Engineer: The target is a DinB family protein from the Bacteroidota/Chlorobiota group, possibly a single domain of it: MEKLLTQLETNISKFNKTNQKISKSNVGWHIEHTLLVLTRITDSLANSNPEDYKWKFQFIRIAVFTMKKIPRGKAKSPEVVQPKGNYNIESLTKHLSNTKARIEELQTMDKNKYFDHPVFGHLKLKQTINFLEIHTKHHLEIINDIQK

The starting design is a 94-residue minibinder: GKEELLEKLEKLIEKNPFTNSFFGRILKAYLTQVKVEDDDDDEKELEGVIELLEFVDENPDEEKLVEKIEKKFEFFFENIDKFLFSFFDKKKKQ

Predicted starting complex, target first:
């Protein structure tokens, strides 16, 4: 995760770059979206009670975690993880710094805390980190393709 | 145990004629991954995959069943951002 956050950081200065063939959104949008997802899911983990963990079978979870890639879809993300307002170098840098601190907290978190995903079911800490890495890599690939 | 489940899954994958489909490729990749995993839920996940494969194998028109499963994957991936973050739909703006 640390390496991926560094890659996001190196792209902050390019936040206004666009390429409509690749994405309807600029580089800054993808950075902010990724940071929103990281912080929101970390909050969900922190607020979980391990005693409420319930495993369930979901083959779509297996498919996504086995592919380790998220195809680029057409539907929009929920509004809460869509970037809001005018983000800039200063706000993205501050948000990234806060996100790094939140990700550091995961290293001392109870392994049995979980993220409740409506499609995948409950994901324990390790699985949730794997999902966050897959998602962050997905947006980094888009960011890189915008700039080619 | 996990080793017994791994052997059963491997035999089921080898037996089924849909191994060249997207579904089959996911199963082969999963088998490789789960062999090196050490997760408390590995046995439950293996049992679920085996049950799914046995259900597919028992279906008299398994090709149509696999096709339906793969169409559900296609729909999911076309809408992946919506489904991946559906847990946020109830949150208000700001």
């Amino acid at each position: 995760m640390e390496k991926l956050l560094t890659q996001l950081e190196t792209n902050i200065s390019k936040f206004n770059k666009t390429n409509q063939k690749i994405s309807k959104s600029n580089v800054g949008w993808h950075i902010e979206h990724t940071l929103l997802v990281l912080t929101r899911i970390t909050d969900s983990l922190a607020n979980s009670n391990p005693e409420d963990y319930k495993w369930k079978f979901q083959f779509i979870r297996i498919a996504v975690f086995t592919m380790k890639k998220i195809p680029r879809g057409k539907a929009k993300s929920p509004e809460v993880v869509q970037p809001k307002g005018n983000y800039n170098i200063e706000s993205l840098t501050k948000h990234l710094s806060n996100t790094k601190a939140r990700i550091e907290e995961l290293q001392t978190m109870d392994k049995n805390k979980y993220f409740d995903h409506p499609v995948f079911g409950h994901l324990k800490l390790k699985q949730t980190i794997n999902f966050l890495e897959i998602h962050t890599k997905h947006h980094l690939e888009i960011i890189n393709d915008i700039q080619k | 145990g996990k080793e017994e489940l791994l052997e059963k899954l491997e035999k089921l994958i080898e037996k089924n004629p849909f191994t060249n489909s997207f579904f089959g490729r996911i199963l082969k990749a999963y088998l490789t991954q789960v062999k090196v995993e050490d997760d408390d839920d590995d046995e439950k996940e293996l049992e679920g995959v085996i049950e799914l494969l046995e259900f597919v194998d028992e279906n008299p028109d398994e090709e149509k069943l696999v096709e339906k499963i793969e169409k559900k994957f296609e729909f999911f991936f076309e809408n992946i951002d919506k489904f991946l973050f559906s847990f946020f739909d109830k949150k208000k703006k700001q």

How does it sit?

Analyst: Structures and outcomes here are all computed, with each effect resting on a model's rating of the interface and none on measurement. The binder's second and third helices cover the target's hydrophobic stretch from Trp55 to Met67. An acidic loop between them reaches target Tyr53 and Lys124. The fourth helix, rich in phenylalanine, extends from target Phe59 and Ile60 to a surface that includes Ile41, Phe115 and Phe131.

Engineer: What happens with glutamine in place of the binder's Phe76 and valine in place of Asn79?

Analyst: The prediction is essentially unchanged. Phe76 lies against target Ile60, Val64 and Phe120, whereas the glutamine has no steady partner. Position 79 trades target Ala75 for a graze of Val119, and the pose shifts. The ring at 76 seems dispensable, but the starting design remains the working design.

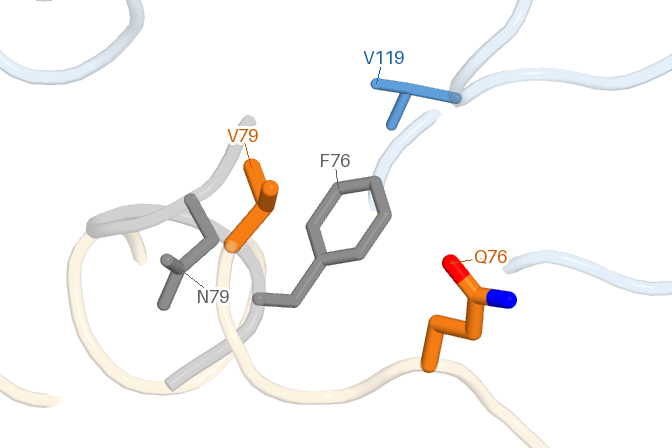
Glutamine at 76 and valine at 79 near target Val119, with old side chains gray, new ones orange and target residues blue. Only one of the repeated predictions is pictured each time, with dashes for its possible hydrogen bonds; some don't hold up in repeat predictions, and the text doesn't count them.

Engineer: And lysine in place of Phe87, with isoleucine in place of Lys92?

Analyst: That design is expected to be a weaker binder. Phe87 nestles among target Ile41, Phe115, His117 and Pro118, and lysine keeps only Pro118. Ile92 gains target Arg40, but that probably cannot offset exchanging a well-packed ring for a charge.

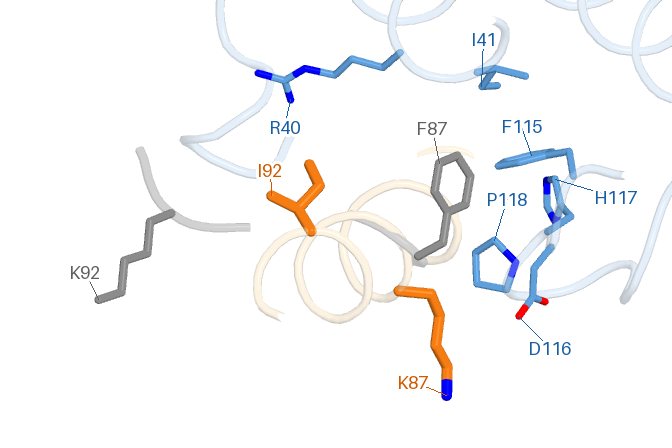
Lysine at 87 and isoleucine at 92, with target Arg40, Ile41, Phe115, His117 and Pro118.

Engineer: What about serine in place of Gln33 and tyrosine in place of Asp89?

Analyst: It comes out behind in the prediction. Gln33 hydrogen-bonds to target Lys68, which serine may be too short to reach. Position 89 only brushes the target, at Pro78 before and Val81 after. The pose also moves, so the lost bond is just one possible cause.

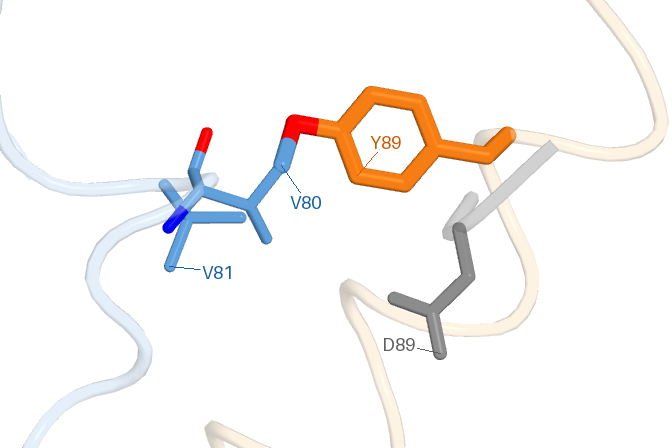
Tyrosine in place of Asp89, beside target Val80 and Val81.

Engineer: Alanine in place of Lys91 and phenylalanine in place of Lys93?

Analyst: The design scores level with the working design. Neither lysine has a steady target contact, nor does the alanine. Phe93 finds target Met67 in a shifted pose, while binder Ile26 and Phe73 leave target Phe59, so gains and losses may cancel.

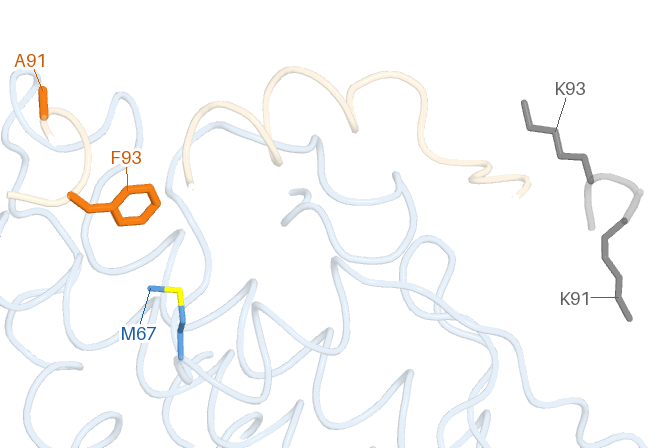
Alanine at 91 and phenylalanine at 93, with target Met67.

Engineer: How does aspartate in place of Glu45 fare, with glutamine in place of Phe76?

Analyst: This pair comes out ahead in the prediction, and both replacements enter the working design. The shorter acid keeps the salt bridge to target Arg61 and the packing on Ile62, and now hydrogen-bonds to Trp55. Gln76 rests on target Ile60 and Val119. As the pose shifts, binder Asp39 gains a salt bridge to target Lys126. The aspartate may fit the polar edge of this patch more snugly, though neither replacement is tested alone.

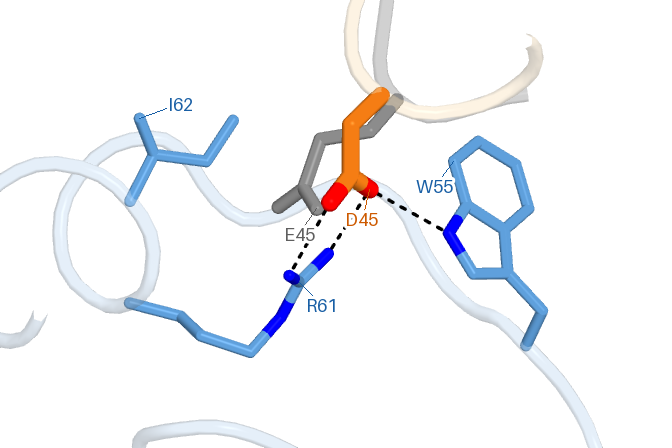
Aspartate in place of Glu45, with target Trp55, Arg61 and Ile62.

Engineer: Glutamine in place of Val49 and leucine in place of Phe73?

Analyst: That scores far below the working design, and the model cannot place the binder with confidence. Val49 had covered target Phe57, and Phe73 had covered Ile60 and Ala63. A polar amide and a branched leucine may suit this hydrophobic surface poorly, but there are no reliable new contacts to check.

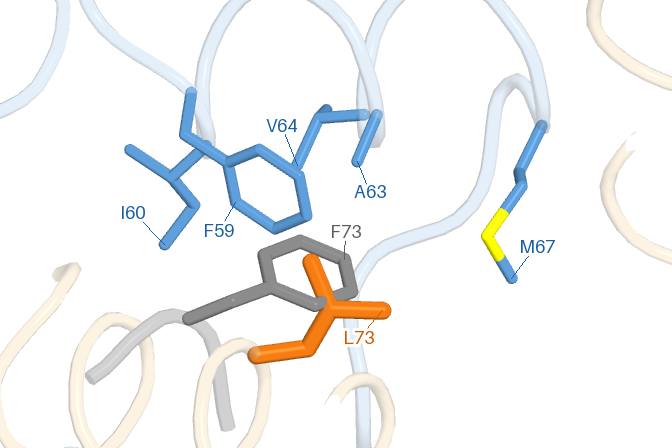
Leucine in place of Phe73, with target Phe59, Ile60, Ala63, Val64 and Met67.

Engineer: Suppose we put histidine in place of Lys82 and alanine in place of Leu84.

Analyst: The prediction hardly moves. Position 82 only skims the target either way. Leu84 packs against target Phe115, His117 and Phe131, while alanine, in a shifted pose, just grazes Lys76, Ser77 and Pro78. The contacts do not explain why that loss costs so little. Neither replacement is kept.

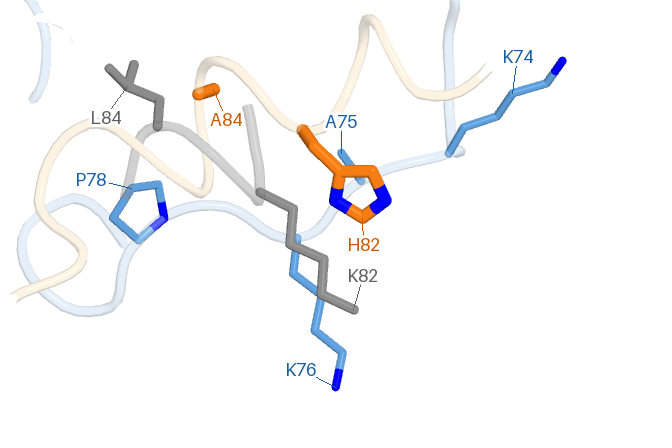
Alanine at 84 and histidine at 82, near target Lys74, Ala75, Lys76 and Pro78.

Engineer: Leucine in place of both Tyr30 and Ile80?

Analyst: A much weaker binder is expected. Leu30 still meets target Ile62 and adds Thr66, while position 80 moves from target Phe120 to Ile60. The pose shifts, binder Leu27 leaves target Phe59, and the acidic loop loses its salt bridges to target Lys124 and Lys126. Shape appears to matter here as well as hydrophobicity.

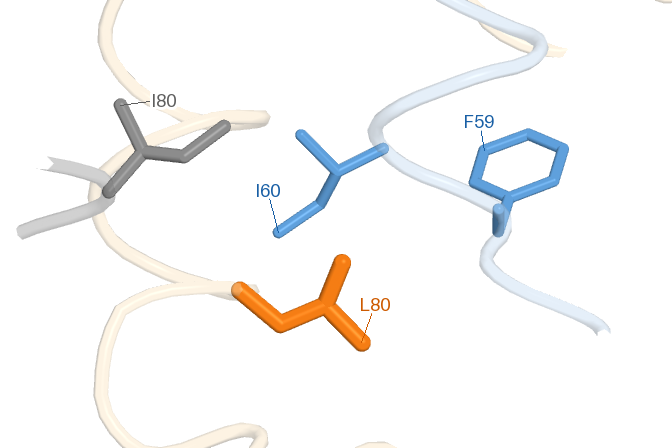
Leucine in place of Ile80, with target Phe59 and Ile60.

Engineer: What about threonine in place of Tyr30 and leucine in place of Gln76?

Analyst: It falls far behind in the prediction. Thr30 retains target Ile62, and Leu76 retains Ile60 but not Val119. The loop's salt bridges to the target lysines vanish again. Both designs lacking Tyr30 do badly, which suggests that its large ring helps seat the binder, although each carries another replacement.

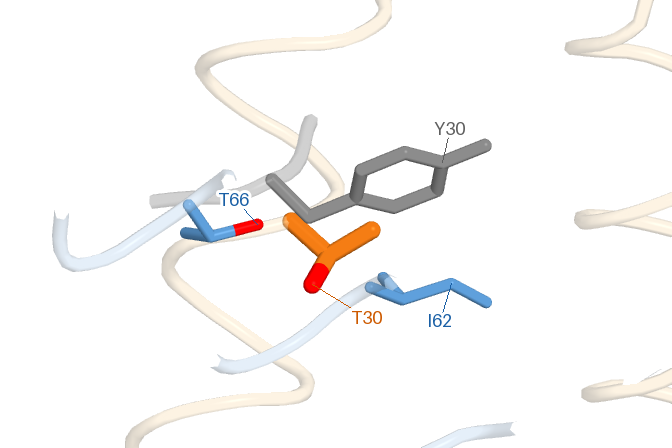
Threonine in place of Tyr30, with target Ile62 and Thr66.

Engineer: Isoleucine in place of Leu6 and aspartate in place of Phe85?

Analyst: There is no real difference in the prediction, so the working design stands. Position 6 has no steady target contact with either residue. Phe85 lies on target Val37, Pro78 and Val81, and the aspartate merely brushes Pro78 after a shift in pose. That packing apparently contributes little, or the shift compensates.

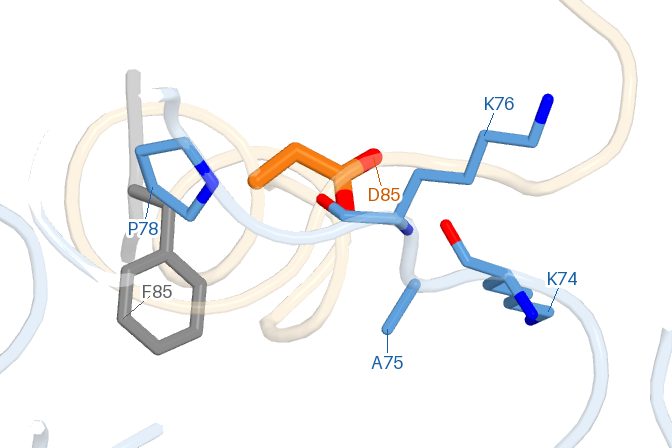
Aspartate in place of Phe85, near target Lys74, Ala75, Lys76 and Pro78.

Engineer: Methionine in place of Glu78 and glutamate in place of Ser86?

Analyst: This design scores about even and is set aside. Glu78's salt bridge to target Lys74 gives way to methionine packing on Ala75 and Val119. In the shifted pose Glu86, whose serine only skimmed target Pro78, takes over Lys74. One acid plausibly stands in for the other.

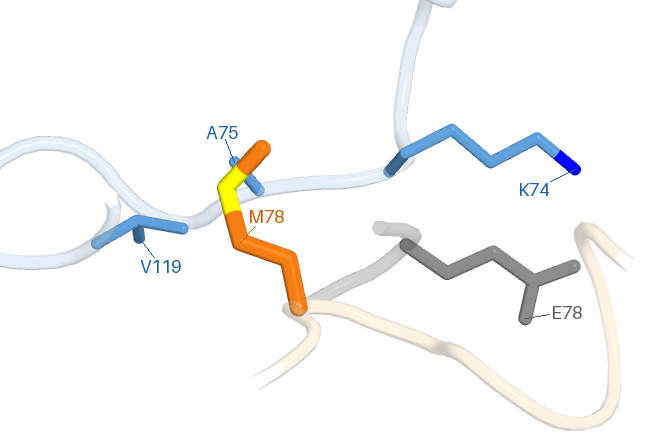
Methionine in place of Glu78, with target Lys74, Ala75 and Val119.

Engineer: And aspartate in place of Phe22, with tryptophan in place of Phe85?

Analyst: Predicted binding stays much the same. Position 22 loses target Met67, and the tryptophan holds none of Phe85's contacts. The pose shifts and binder Phe83 picks up target Pro71. Neither original ring looks essential, but the working design is unchanged.

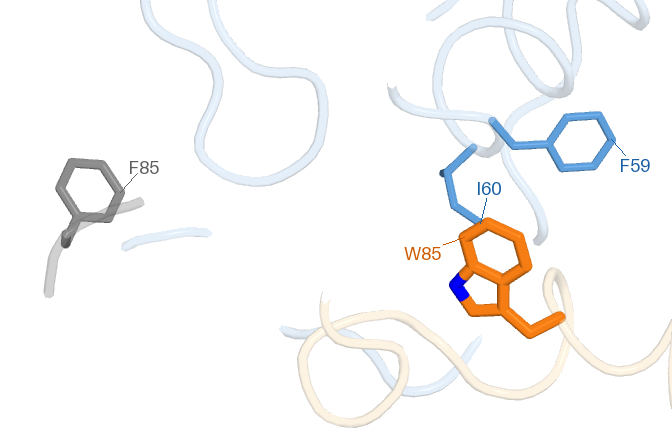
Tryptophan in place of Phe85, with target Phe59 and Ile60.

Engineer: Isoleucine in place of both Phe23 and Asp45?

Analyst: The design is expected to be a far weaker binder. Ile23 still contacts target Phe59. Ile45 packs against target Trp55 and Ile62, but can form neither the aspartate's hydrogen bond nor its salt bridge to Arg61. Binder Asp41 turns from target Tyr53 to Arg61, and the loop's bridges to Lys124 and Lys126 break. An acid at 45 may organize this polar network, though the smaller side chain at 23 could also matter.

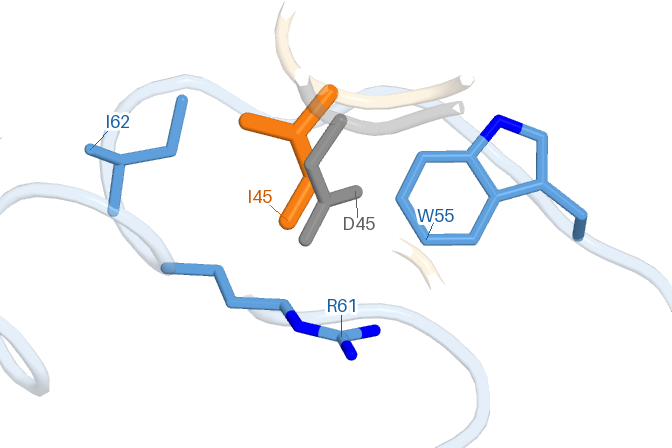
Isoleucine in place of Asp45, with target Trp55, Arg61 and Ile62.

Engineer: Methionine in place of Phe73 and leucine in place of Lys93?

Analyst: It scores above the working design, and both replacements carry forward. Phe73 contacts target Ile60 and Ala63, whereas methionine lies across Phe59 and Ile60. Its flexible, unbranched chain may fit where leucine might not. Binder Asp81 also gains a hydrogen bond to target His33, and binder Phe77 and Phe83 reach Met67 and Pro118. Position 93 has no steady contact before or after, but an indirect contribution remains possible.

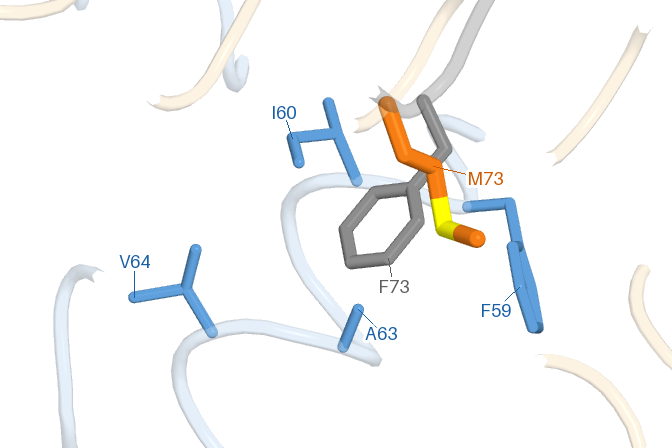
Methionine in place of Phe73, with target Phe59, Ile60, Ala63 and Val64.

Engineer: Alanine in place of Val49 and isoleucine in place of Lys92?

Analyst: That comes out behind in the prediction. Alanine hardly reaches target Phe57, which valine covers. Ile92 removes a positive charge near target Arg40 and Lys84, but makes no steady contact, and the binder adopts a different pose. Relieving that repulsion may not make up for the lost packing.

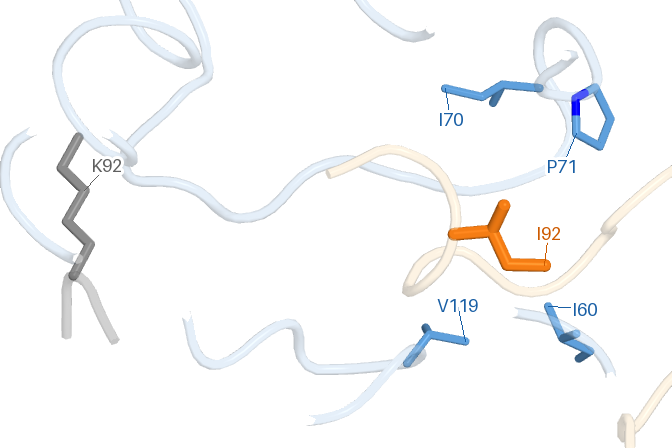
Isoleucine in place of Lys92, with target Ile60, Ile70, Pro71 and Val119.

Engineer: Tyrosine in place of Phe85 and leucine in place of Phe88?

Analyst: A weaker binder is predicted. Position 85 loses target Val81, position 88 loses Arg40, Ile41 and Phe115, and binder Asp81's bond to target His33 disappears. Since earlier designs tolerate very different residues at 85, losing the ring at 88 is the likelier cause.

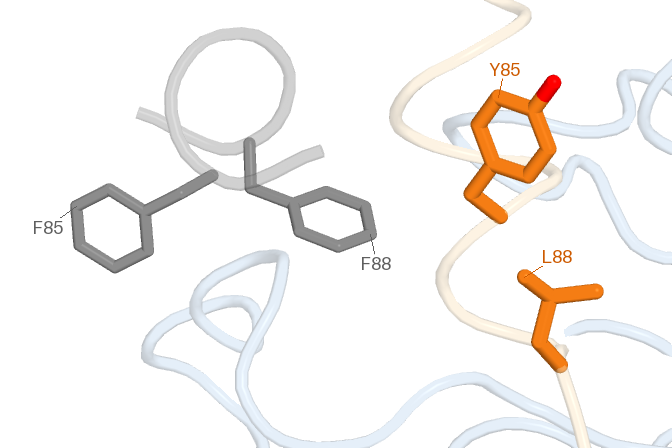
Tyrosine at 85 and leucine at 88, with no target residue close enough to draw.

Engineer: Proline in place of Gln76 and histidine in place of Lys82?

Analyst: The pair scores below the working design. Proline keeps the contact with target Ile60, and His82 hydrogen-bonds to target Lys74, where the lysine had no steady partner. However, the pose shifts and binder Phe22, Ile26 and Met73 lose hydrophobic contacts. Proline lacks a backbone amide hydrogen and may distort the fourth helix.

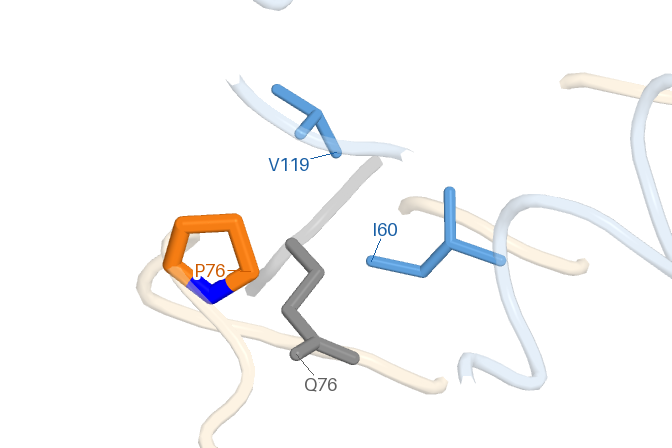
Proline in place of Gln76, with target Ile60 and Val119.

Engineer: Arginine in place of Lys44 and methionine in place of Ile69?

Analyst: This design is expected to bind more weakly. Arginine leans on target Trp55 just as lysine does, and position 69 has no steady target contact either way. The pose shifts, taking binder Met73 off target Phe59 and Ile60, and Gln76 off Ile60. That may account for the drop, though which replacement causes it is unclear.

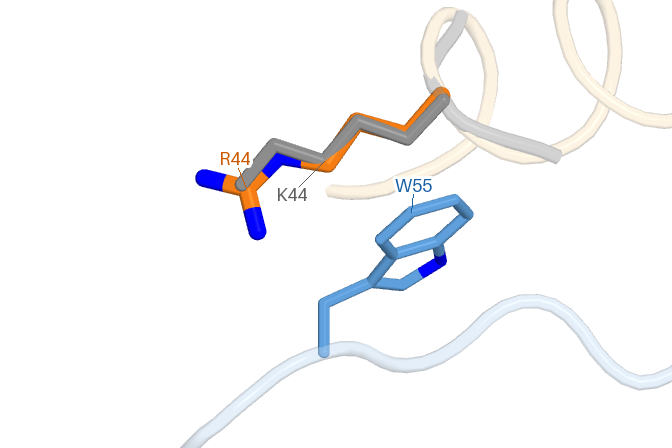
Arginine in place of Lys44, with target Trp55.

Engineer: Which design is best overall?

Analyst: The one with aspartate in place of Glu45, methionine in place of Phe73, glutamine in place of Phe76 and leucine in place of Lys93. It scores far above the start, with a confidently predicted interface: GKEELLEKLEKLIEKNPFTNSFFGRILKAYLTQVKVEDDDDDEKDLEGVIELLEFVDENPDEEKLVEKIEKKMEFQFENIDKFLFSFFDKKKLQ

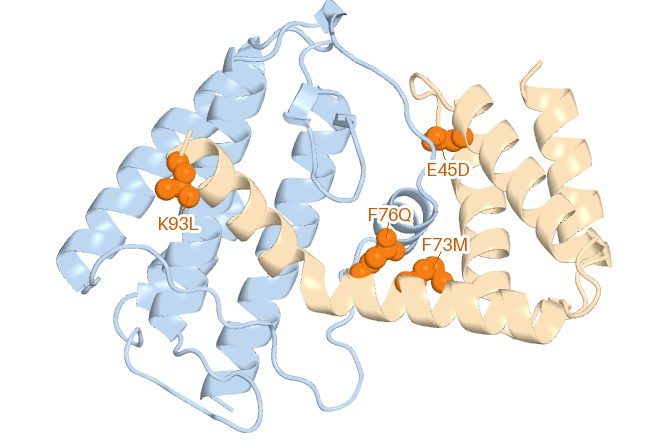
The final complex, with the target pale blue, the binder pale orange and side chains that differ from the start as orange spheres.

Engineer: So what does this target want from a binder?

Analyst: The predictions favor well-fitted hydrophobic cover from target Phe57 to Met67, with tyrosine at binder position 30, valine at 49 and methionine at 73, supported by Phe23, Ile26 and Leu27. Beside that, they favor aspartate at 45 for target Trp55 and Arg61, an acidic loop facing Lys124 and Lys126, and glutamine at 33 for Lys68. Farther along, they favor binder Ile80 against target Phe120, Asp81 beside the target's histidines, and phenylalanines at 87 and 88 for the surface around Pro118, Phe115 and Ile41. Positions 22, 78, 84 and 85 look more forgiving.

Because the replacements come in pairs, each preference is an inference. The predictions argue against smaller residues at 30 or 88, a polar or tiny one at 49, a hydrophobic one at 45, lysine at 87, and proline within the fourth helix.